Biochemist: The target is a Clp ATPase C-terminal domain-containing protein, possibly just one domain of it: MTLKLERIRQRFLHNHRAGLTFSPAVVEAIAARSTDSDSGARSIDHILAGTLMPELAAYVLDRMAANDPVEHLDVDLGTGGNFIYRSPSADESALAV

The starting binder is an antibody Fv, numbered sequentially along each chain: VH: EVQLVESGGGLVQPGGSLRLSCAASGFTFSDHAMHWVRQAPGKGLEWVASISVSNGFTSYADSVKGRFTISADTSKNTAYLQMNSLRAEDTAVYYCAREHEGRFNIDSDIKLDYWGQGTLVTVSS VL: DIQMTQSPSSLSASVGDRVTITCRASQSVGNNVAWYQQKPGKAPKLLIYSASKLQSGVPSRFSGSRSGTDFTLTISSLQPEDFATYYCQQLYRNPLTFGQGTKVEIK

Predicted structure:
């Protein structure tokens, strides 16, 4: 579990020269899912490759288009379970709706 | 137009089971999270469970953990609440609600913007 | 768990009155508060989200504000269709929690 997120963090640093942090909620949700069964572990790989990584890439591209490149990105889990992406300057309405 | 239609409520004895359905239409189901919220007769609102349709992550109120299971079927645009080991205190109108999430979901944009009409579950001997 | 303490539990008002309902969160929730209107036999209807943002289709006489952990719903000029029960909700951390509700009745 931690290895998969660490690999994503390292890839993000390499590809975008930016830090990446996962909240305890994200780590716990992935850990709980991966202990269910073999199908749970396969499901986690699908979530990471099919949802998390494309959304990270889209966020970086959106910030580059706004001429406000990402230096660090915090990934959290919303109350419905979707990923939330925040940067240190996220208090300003820099994100598209 | 966005619509959420609950079904599957009814009268059941304690210890029994029911499965509630929430049929969704008018939006891209897989982009949202779905919630079940219940209201006991004459009482306030109580959150029960949630699911992210895109990634399947779930969360439950302590009062239902281990007894209720929320799920979603994207081929049918439907969320479900499987309720097992029902108790008298589970008697309520059960609503499904959509969590609206914008692109890159900012904390200030989380809301339950559309609700179904509710389905009544009565647990009584 | 984050408790939402709503006050008053009920109030009586006349058409045209300014009505104020408050909620206090037991800990910081940022702006992650919504307000709902519920009429008897109906589902809740979203009025305000993110503490102060008006939901599409909701009349402008409804407004929301935040001061720290205190949240306020205001109806600037009460209309006959506004007699209902109102709930606040925090959406910051699971379990999601609601205030106990405020019933607004005709005087």
């Amino acid at each position: 579990m931690t290895l998969k997120l660490e690999r994503i963090r390292q890839r993000f640093l390499h590809n975008h020269r930016a830090g990446l942090t996962f909240s305890p909620a994200v780590v716990e949700a992935i850990a709980a899912r991966s202990t269910d069964s073999d199908s749970g572990a396969r499901s986690i790989d699908h979530i990471l490759a099919g949802t998390l990584m494309p959304e990270l890439a889209a966020y970086v591209l959106d910030r580059m288009a706004a001429n406000d490149p990402v230096e660090h990105l915090d990934v959290d889990l919303g109350t419905g379970g979707n990923f939330i992406y925040r940067s240190p300057s996220a208090d300003e309405s820099a994100l598209a709706v | 137009e966005v619509q959420l239609v609950e079904s599957g409520g009814g009268l059941v004895q304690p210890g029994g089971s029911l499965r509630l359905s929430c049929a969704a239409s008018g939006f891209t189901f897989s982009d949202h999270a779905m919630h079940w919220v219940r209201q006991a007769p004459g009482k306030g609102l109580e959150w029960v469970a949630s699911i992210s349709v895109s990634n399947g992550f779930t969360s439950y109120a302590d009062s239902v953990k281990g007894r209720f299971t929320i799920s979603a079927d994207t081929s049918k645009n439907t969320a479900y609440l499987q309720m097992n080991s029902l108790r008298a205190e589970d008697t309520a109108v059960y609503y499904c609600a959509r969590e609206h999430e914008g692109r890159f979901n900012i904390d200030s944009d989380i809301k339950l913007d559309y609700w179904g009409q509710g389905t009544l579950v009565t647990v009584s001997s | 768990d984050i408790q939402m303490t709503q006050s008053p539990s009920s109030l009586s008002a006349s058409v045209g009155d300014r009505v104020t309902i408050t909620c206090r969160a037991s800990q910081s929730v940022g702006n992650n508060v919504a307000w709902y209107q519920q009429k008897p036999g109906k589902a809740p209807k979203l009025l305000i989200y993110s503490a102060s943002k008006l939901q599409s289709g909701v009349p402008s006489r409804f407004s929301g504000s935040r001061s720290g952990t205190d949240f306020t719903l205001t109806i600037s000029s009460l209309q006959p269709e506004d007699f209902a029960t109102y709930y606040c909700q925090q959406l910051y951390r699971n379990p999601l929690t609601f205030g106990q509700g405020t019933k607004v009745e005709i005087k």

Where does it sit?

Structural biologist: Around the target's Thr79–Gly80 loop, its flanking strands and nearby helices. Residues marked VH or VL are the antibody's; the rest are the target's. All structures and binding effects here are predictions from scored models, not measurements.

Biochemist: What does VH p.Arg103Ile do, in CDR-H3?

Structural biologist: The arginine has no lasting target contact, yet computed binding goes down. The variant cannot be placed reliably, and the contacts don't explain why.

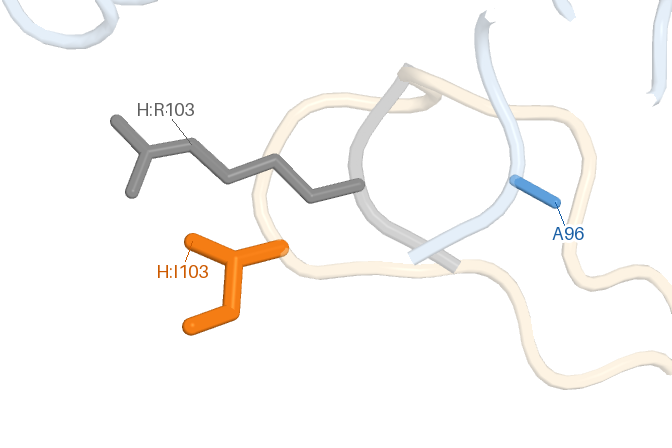
VH p.Arg103Ile near Ala96, with the old side chain gray, the new one orange and the target blue. In every panel, a dashed line is a polar contact in that particular model; some don't hold up in repeat predictions, and the text doesn't count them.

Biochemist: And VH p.Ile110Tyr, in the same loop?

Structural biologist: The isoleucine rests against Ile84. Tyrosine is predicted to destabilize the complex, leaving the pose uncertain. Its ring may be too bulky for this aliphatic pairing.

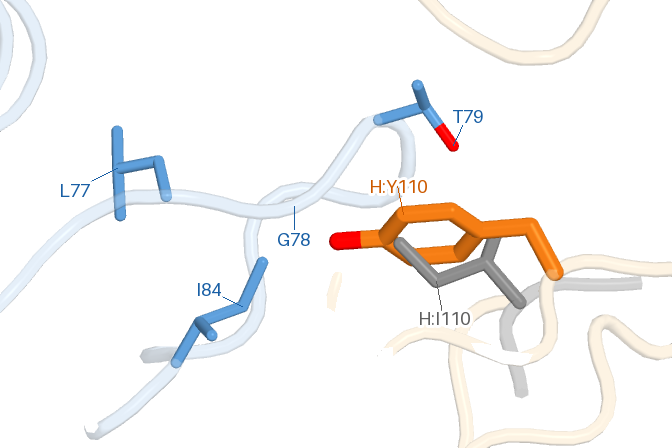
VH p.Ile110Tyr with Leu77, Thr79 and Ile84.

Biochemist: What about VH p.Asn55Gly/VL p.Asn94Asp?

Structural biologist: VH Asn55, in CDR-H2, touches Ile47 and hydrogen-bonds to the Gly81 backbone, while its own backbone bonds to Arg33. VL Asn94, in CDR-L3, lies against Thr79 and bonds to its backbone. The variant is much less likely to bind, by the model, and has no dependable pose. Either the missing side chain or the added charge could be responsible.

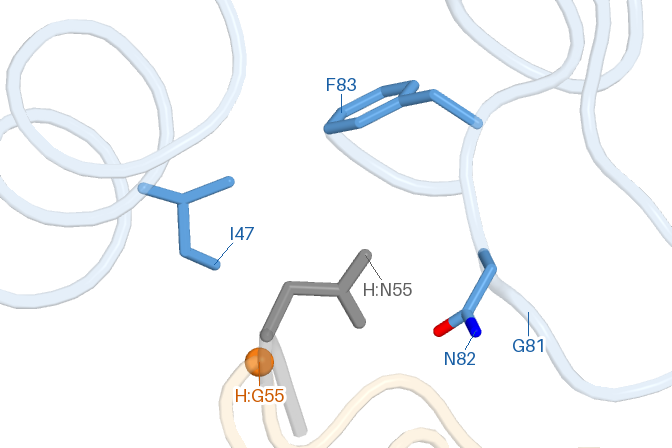
VH p.Asn55Gly, superposed, with Ile47, Gly81 and Phe83.

Biochemist: Next is VH p.Ser50Thr/VH p.Asn55His.

Structural biologist: VH Ser50 hydrogen-bonds to the Thr79 backbone, and VH Asn55 has the contacts just described. Computed binding goes down, with no clear placement. Both replacements are larger, so either might crowd these backbone bonds.

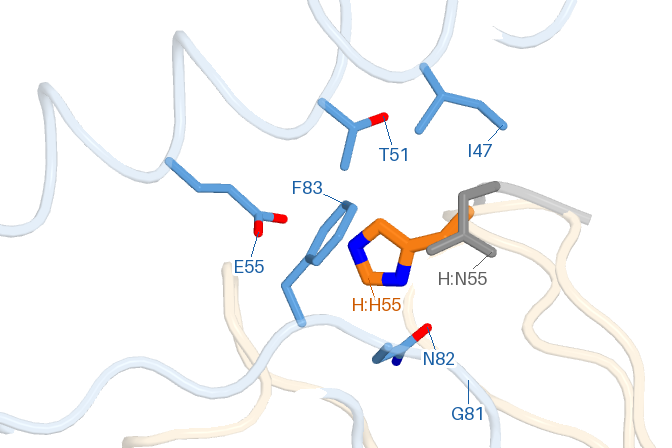
VH p.Asn55His, superposed, with Ile47, Gly81 and Phe83.

Biochemist: How does VH p.Ile110Val/VL p.Asn94Leu fare?

Structural biologist: The original residues meet Ile84 and Thr79, respectively. The pair is predicted to destabilize the complex severely, and the pose is unresolved. Valine may fall short of Ile84, or leucine may fit poorly against Thr79.

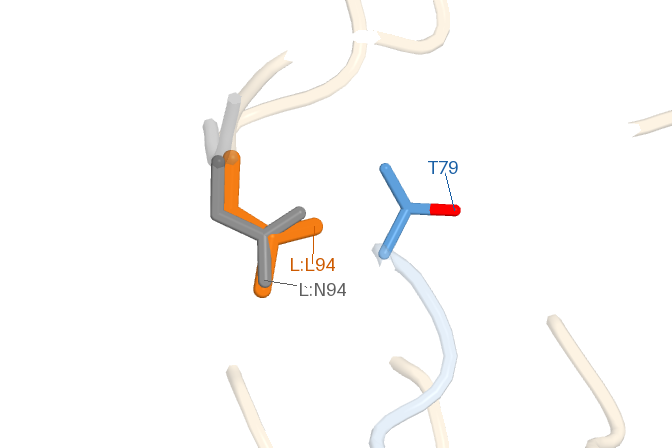
VL p.Asn94Leu beside Thr79.

Biochemist: And VH p.Phe57Glu/VL p.Arg93Lys?

Structural biologist: VH Phe57 nestles among Ala29, Ile47, Leu77, Gly81 and Phe83; VL Arg93 only grazes Thr79. Computed binding goes down sharply, without a trustworthy pose. A carboxylate in that hydrophobic pocket is the likelier cause, though it isn't tested alone.

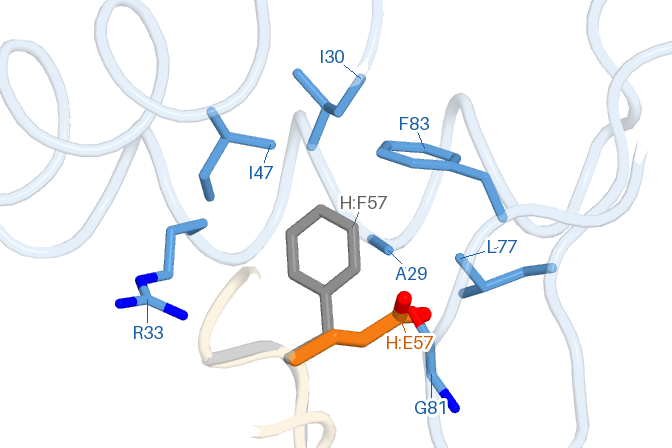
VH p.Phe57Glu, superposed, with Ala29, Ile47, Leu77 and Phe83.

Biochemist: What happens with VH p.Ile106Pro?

Structural biologist: This CDR-H3 isoleucine makes no consistent contact. Proline is predicted to stabilize the complex, and the variant becomes the running best. The ring lies against Tyr59 and may steady the loop by restricting its backbone. Elsewhere, VH Phe57 gains contact with Arg33, VH Asn55 trades Arg33 and Ile47 for Phe83, and VH Asp107 loses its salt bridge to Arg86.

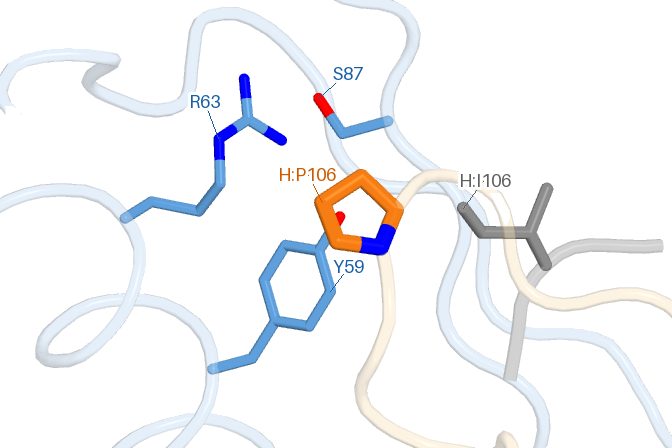
VH p.Ile106Pro, superposed, with Tyr59, Arg63 and Ser87.

Biochemist: On that background, VH p.Ile51Thr/VH p.Arg103Tyr?

Structural biologist: VH Ile51 just brushes Gly80. VH Arg103 now lies against Glu55 in a salt bridge and pairs backbones with Tyr85. By the model, the variant is far less likely to bind, and its position is unclear. Tyrosine cannot keep the salt bridge, but threonine might also unsettle CDR-H2.

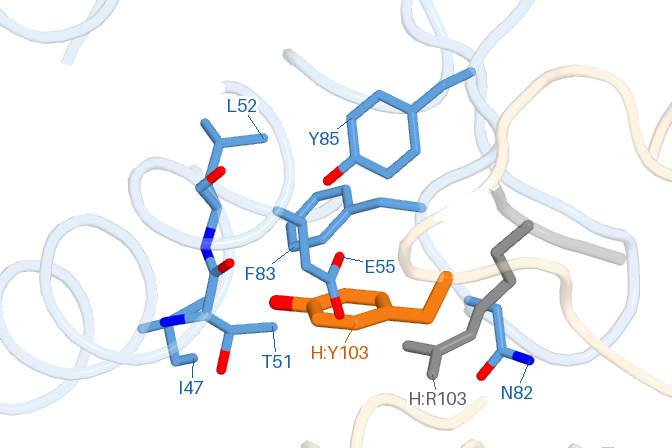
VH p.Arg103Tyr, superposed, with Glu55 and Tyr85.

Biochemist: What about VH p.His35Asn, in CDR-H1?

Structural biologist: The histidine lightly touches Thr79 and Gly80. Computed binding goes down. Asparagine holds no regular contact, perhaps being too short to reach the loop.

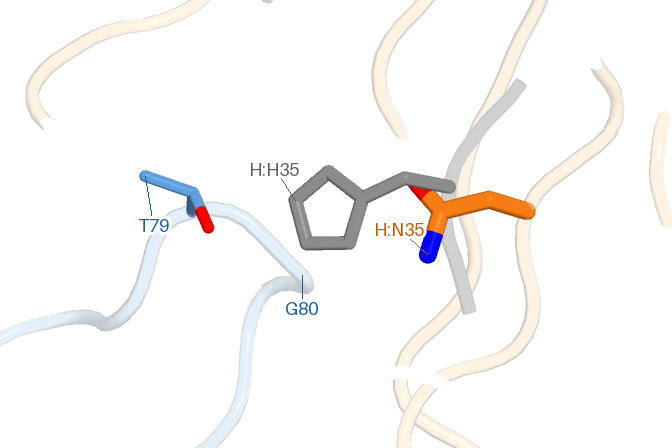
VH p.His35Asn with Thr79 and Gly80.

Biochemist: And VH p.Asn55Asp alone?

Structural biologist: The asparagine currently bonds to the Gly81 backbone and leans on Phe83. Aspartate is predicted to destabilize the complex greatly, and no reliable pose emerges. It has nearly the same shape, so the likely trouble is losing a hydrogen-bond donor and putting charge beside a hydrophobic ring.

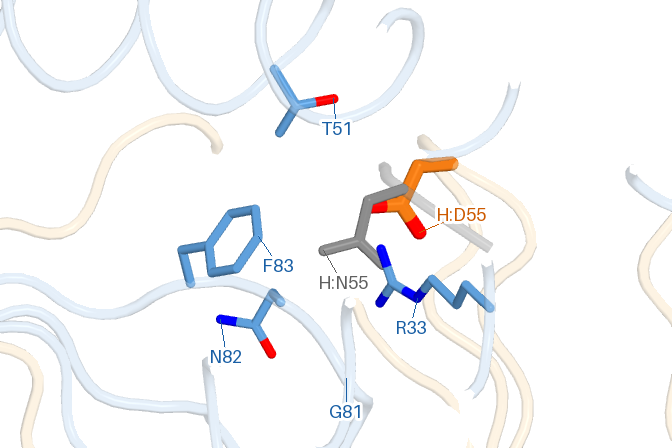
VH p.Asn55Asp with Arg33, Gly81 and Phe83.

Biochemist: Then VH p.Ala33Val/VH p.Phe104His?

Structural biologist: VH Ala33 sits against Gly80, and VH Phe104 at this stage against Glu55 and Tyr85. Computed binding goes down steeply, with the placement in doubt. Valine could crowd the loop, or histidine could offer too little hydrophobic surface.

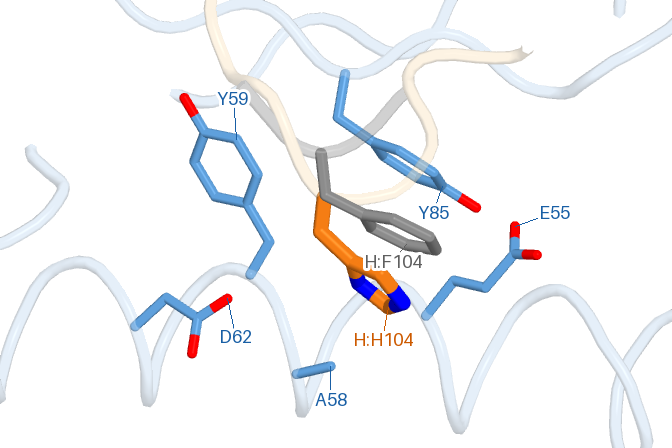
VH p.Phe104His, superposed, with Glu55, Tyr59 and Tyr85.

Biochemist: What does VL p.Leu96Thr do?

Structural biologist: This CDR-L3 leucine contacts Thr79. The variant is more likely to bind, by the model, and takes over as the running best. Threonine keeps the contact, while VH Asn55 regains Arg33 and Ile47 and leaves Phe83. A smaller, more polar neighbor may let the target loop seat better.

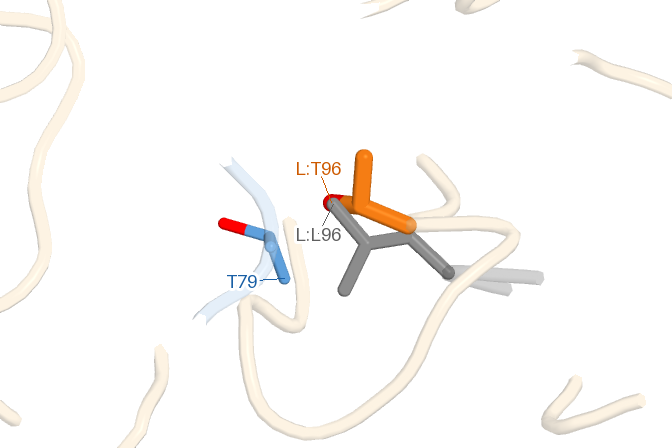
VL p.Leu96Thr beside Thr79.

Biochemist: Next, VH p.Ser54Val/VH p.Asn55Thr.

Structural biologist: VH Ser54 skims Asn82, and VH Asn55 engages Arg33, Ile47 and Gly81. Computed binding goes up, so both substitutions join the running best. Valine rests on Asn82, and its backbone hydrogen-bonds to Arg42. Threonine keeps a bond to the Gly81 backbone and meets Phe83 in place of Arg33 and Ile47. Added nonpolar contact with a retained donor may explain the gain, but neither substitution can take the credit alone.

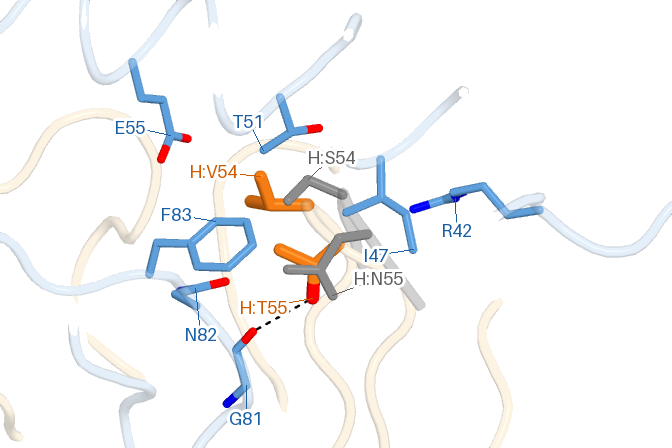
VH p.Ser54Val/VH p.Asn55Thr with Arg42, Gly81, Asn82 and Phe83.

Biochemist: And nearby, VH p.Ser52Asp?

Structural biologist: The serine pairs backbones with Gly80, fits against Gly81 and Asn82, and hydrogen-bonds to Asn82. A large destabilization is predicted, with no convincing pose. This snug spot probably cannot take a bigger, charged group.

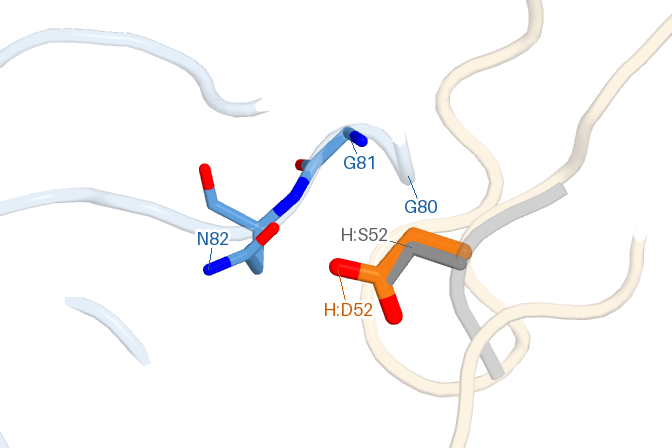
VH p.Ser52Asp with Gly80, Gly81 and Asn82.

Biochemist: What about VL p.Asn94Val?

Structural biologist: The asparagine still touches Thr79 and bonds to its backbone. Computed binding is essentially unchanged, so the running best keeps asparagine. Valine retains the contact without the hydrogen bond, suggesting that bond is dispensable or offset by nonpolar packing.

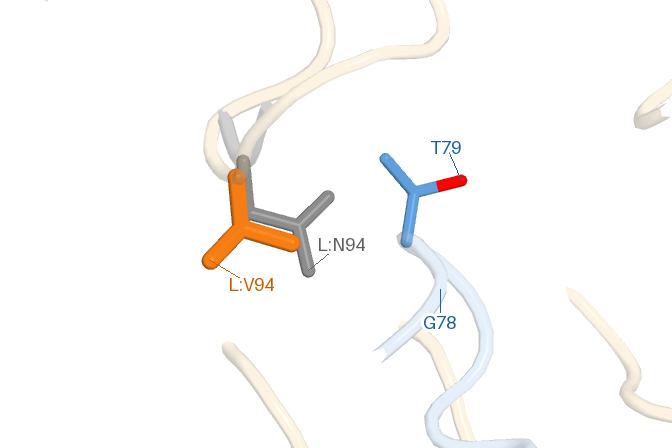
VL p.Asn94Val with Gly78 and Thr79.

Biochemist: Which design is best overall?

Structural biologist: The one carrying VH p.Ser54Val/VH p.Asn55Thr/VH p.Ile106Pro/VL p.Leu96Thr. It is far more likely to bind than the start, by the model, though its interface is predicted with only moderate confidence.

Its sequence is: VH: EVQLVESGGGLVQPGGSLRLSCAASGFTFSDHAMHWVRQAPGKGLEWVASISVVTGFTSYADSVKGRFTISADTSKNTAYLQMNSLRAEDTAVYYCAREHEGRFNPDSDIKLDYWGQGTLVTVSS VL: DIQMTQSPSSLSASVGDRVTITCRASQSVGNNVAWYQQKPGKAPKLLIYSASKLQSGVPSRFSGSRSGTDFTLTISSLQPEDFATYYCQQLYRNPTTFGQGTKVEIK

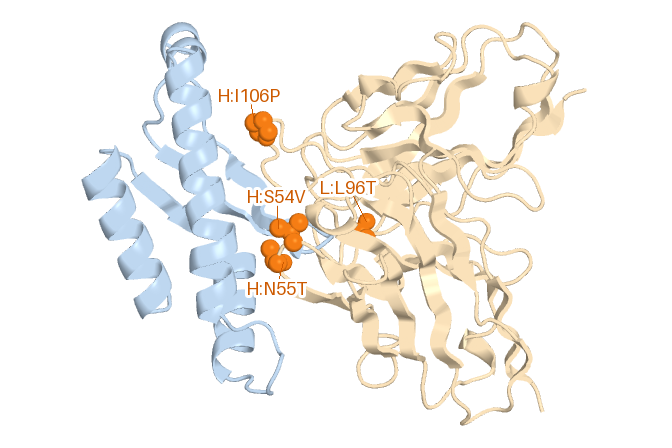
The final complex, with the target pale blue, the binder pale orange and the substituted side chains as orange spheres.

Biochemist: So what does this target want from a binder?

Structural biologist: The predictions favor a close, neutral grip on Thr79 through Asn82. VH Ser50, VH Ser52 and VH Thr55 supply hydrogen bonds from small polar residues, with VH Val54 alongside. VH Ala33, VH His35 and VL Thr96 cradle the loop, and VL position 94 accepts asparagine or valine. The main acidic partner there is VH Glu99, which bonds to the Gly80 backbone.

Around that grip, the models favor hydrophobic side chains: VH Phe57 in the pocket by Ile47 and Phe83, VH Phe104 against Ala58 and Tyr59, and VH Ile110 on Ile84. Proline is preferred at VH position 106, possibly for loop shape, since its Tyr59 contact does not persist. VL Arg93 ends up in a salt bridge with Asp76.

The predictions argue most strongly against aspartate at VH positions 52 and 55, and also against tyrosine at VH 110, asparagine at VH 35 and isoleucine for VH Arg103. Charge at VH position 57 looks risky too, though that evidence comes from a paired substitution.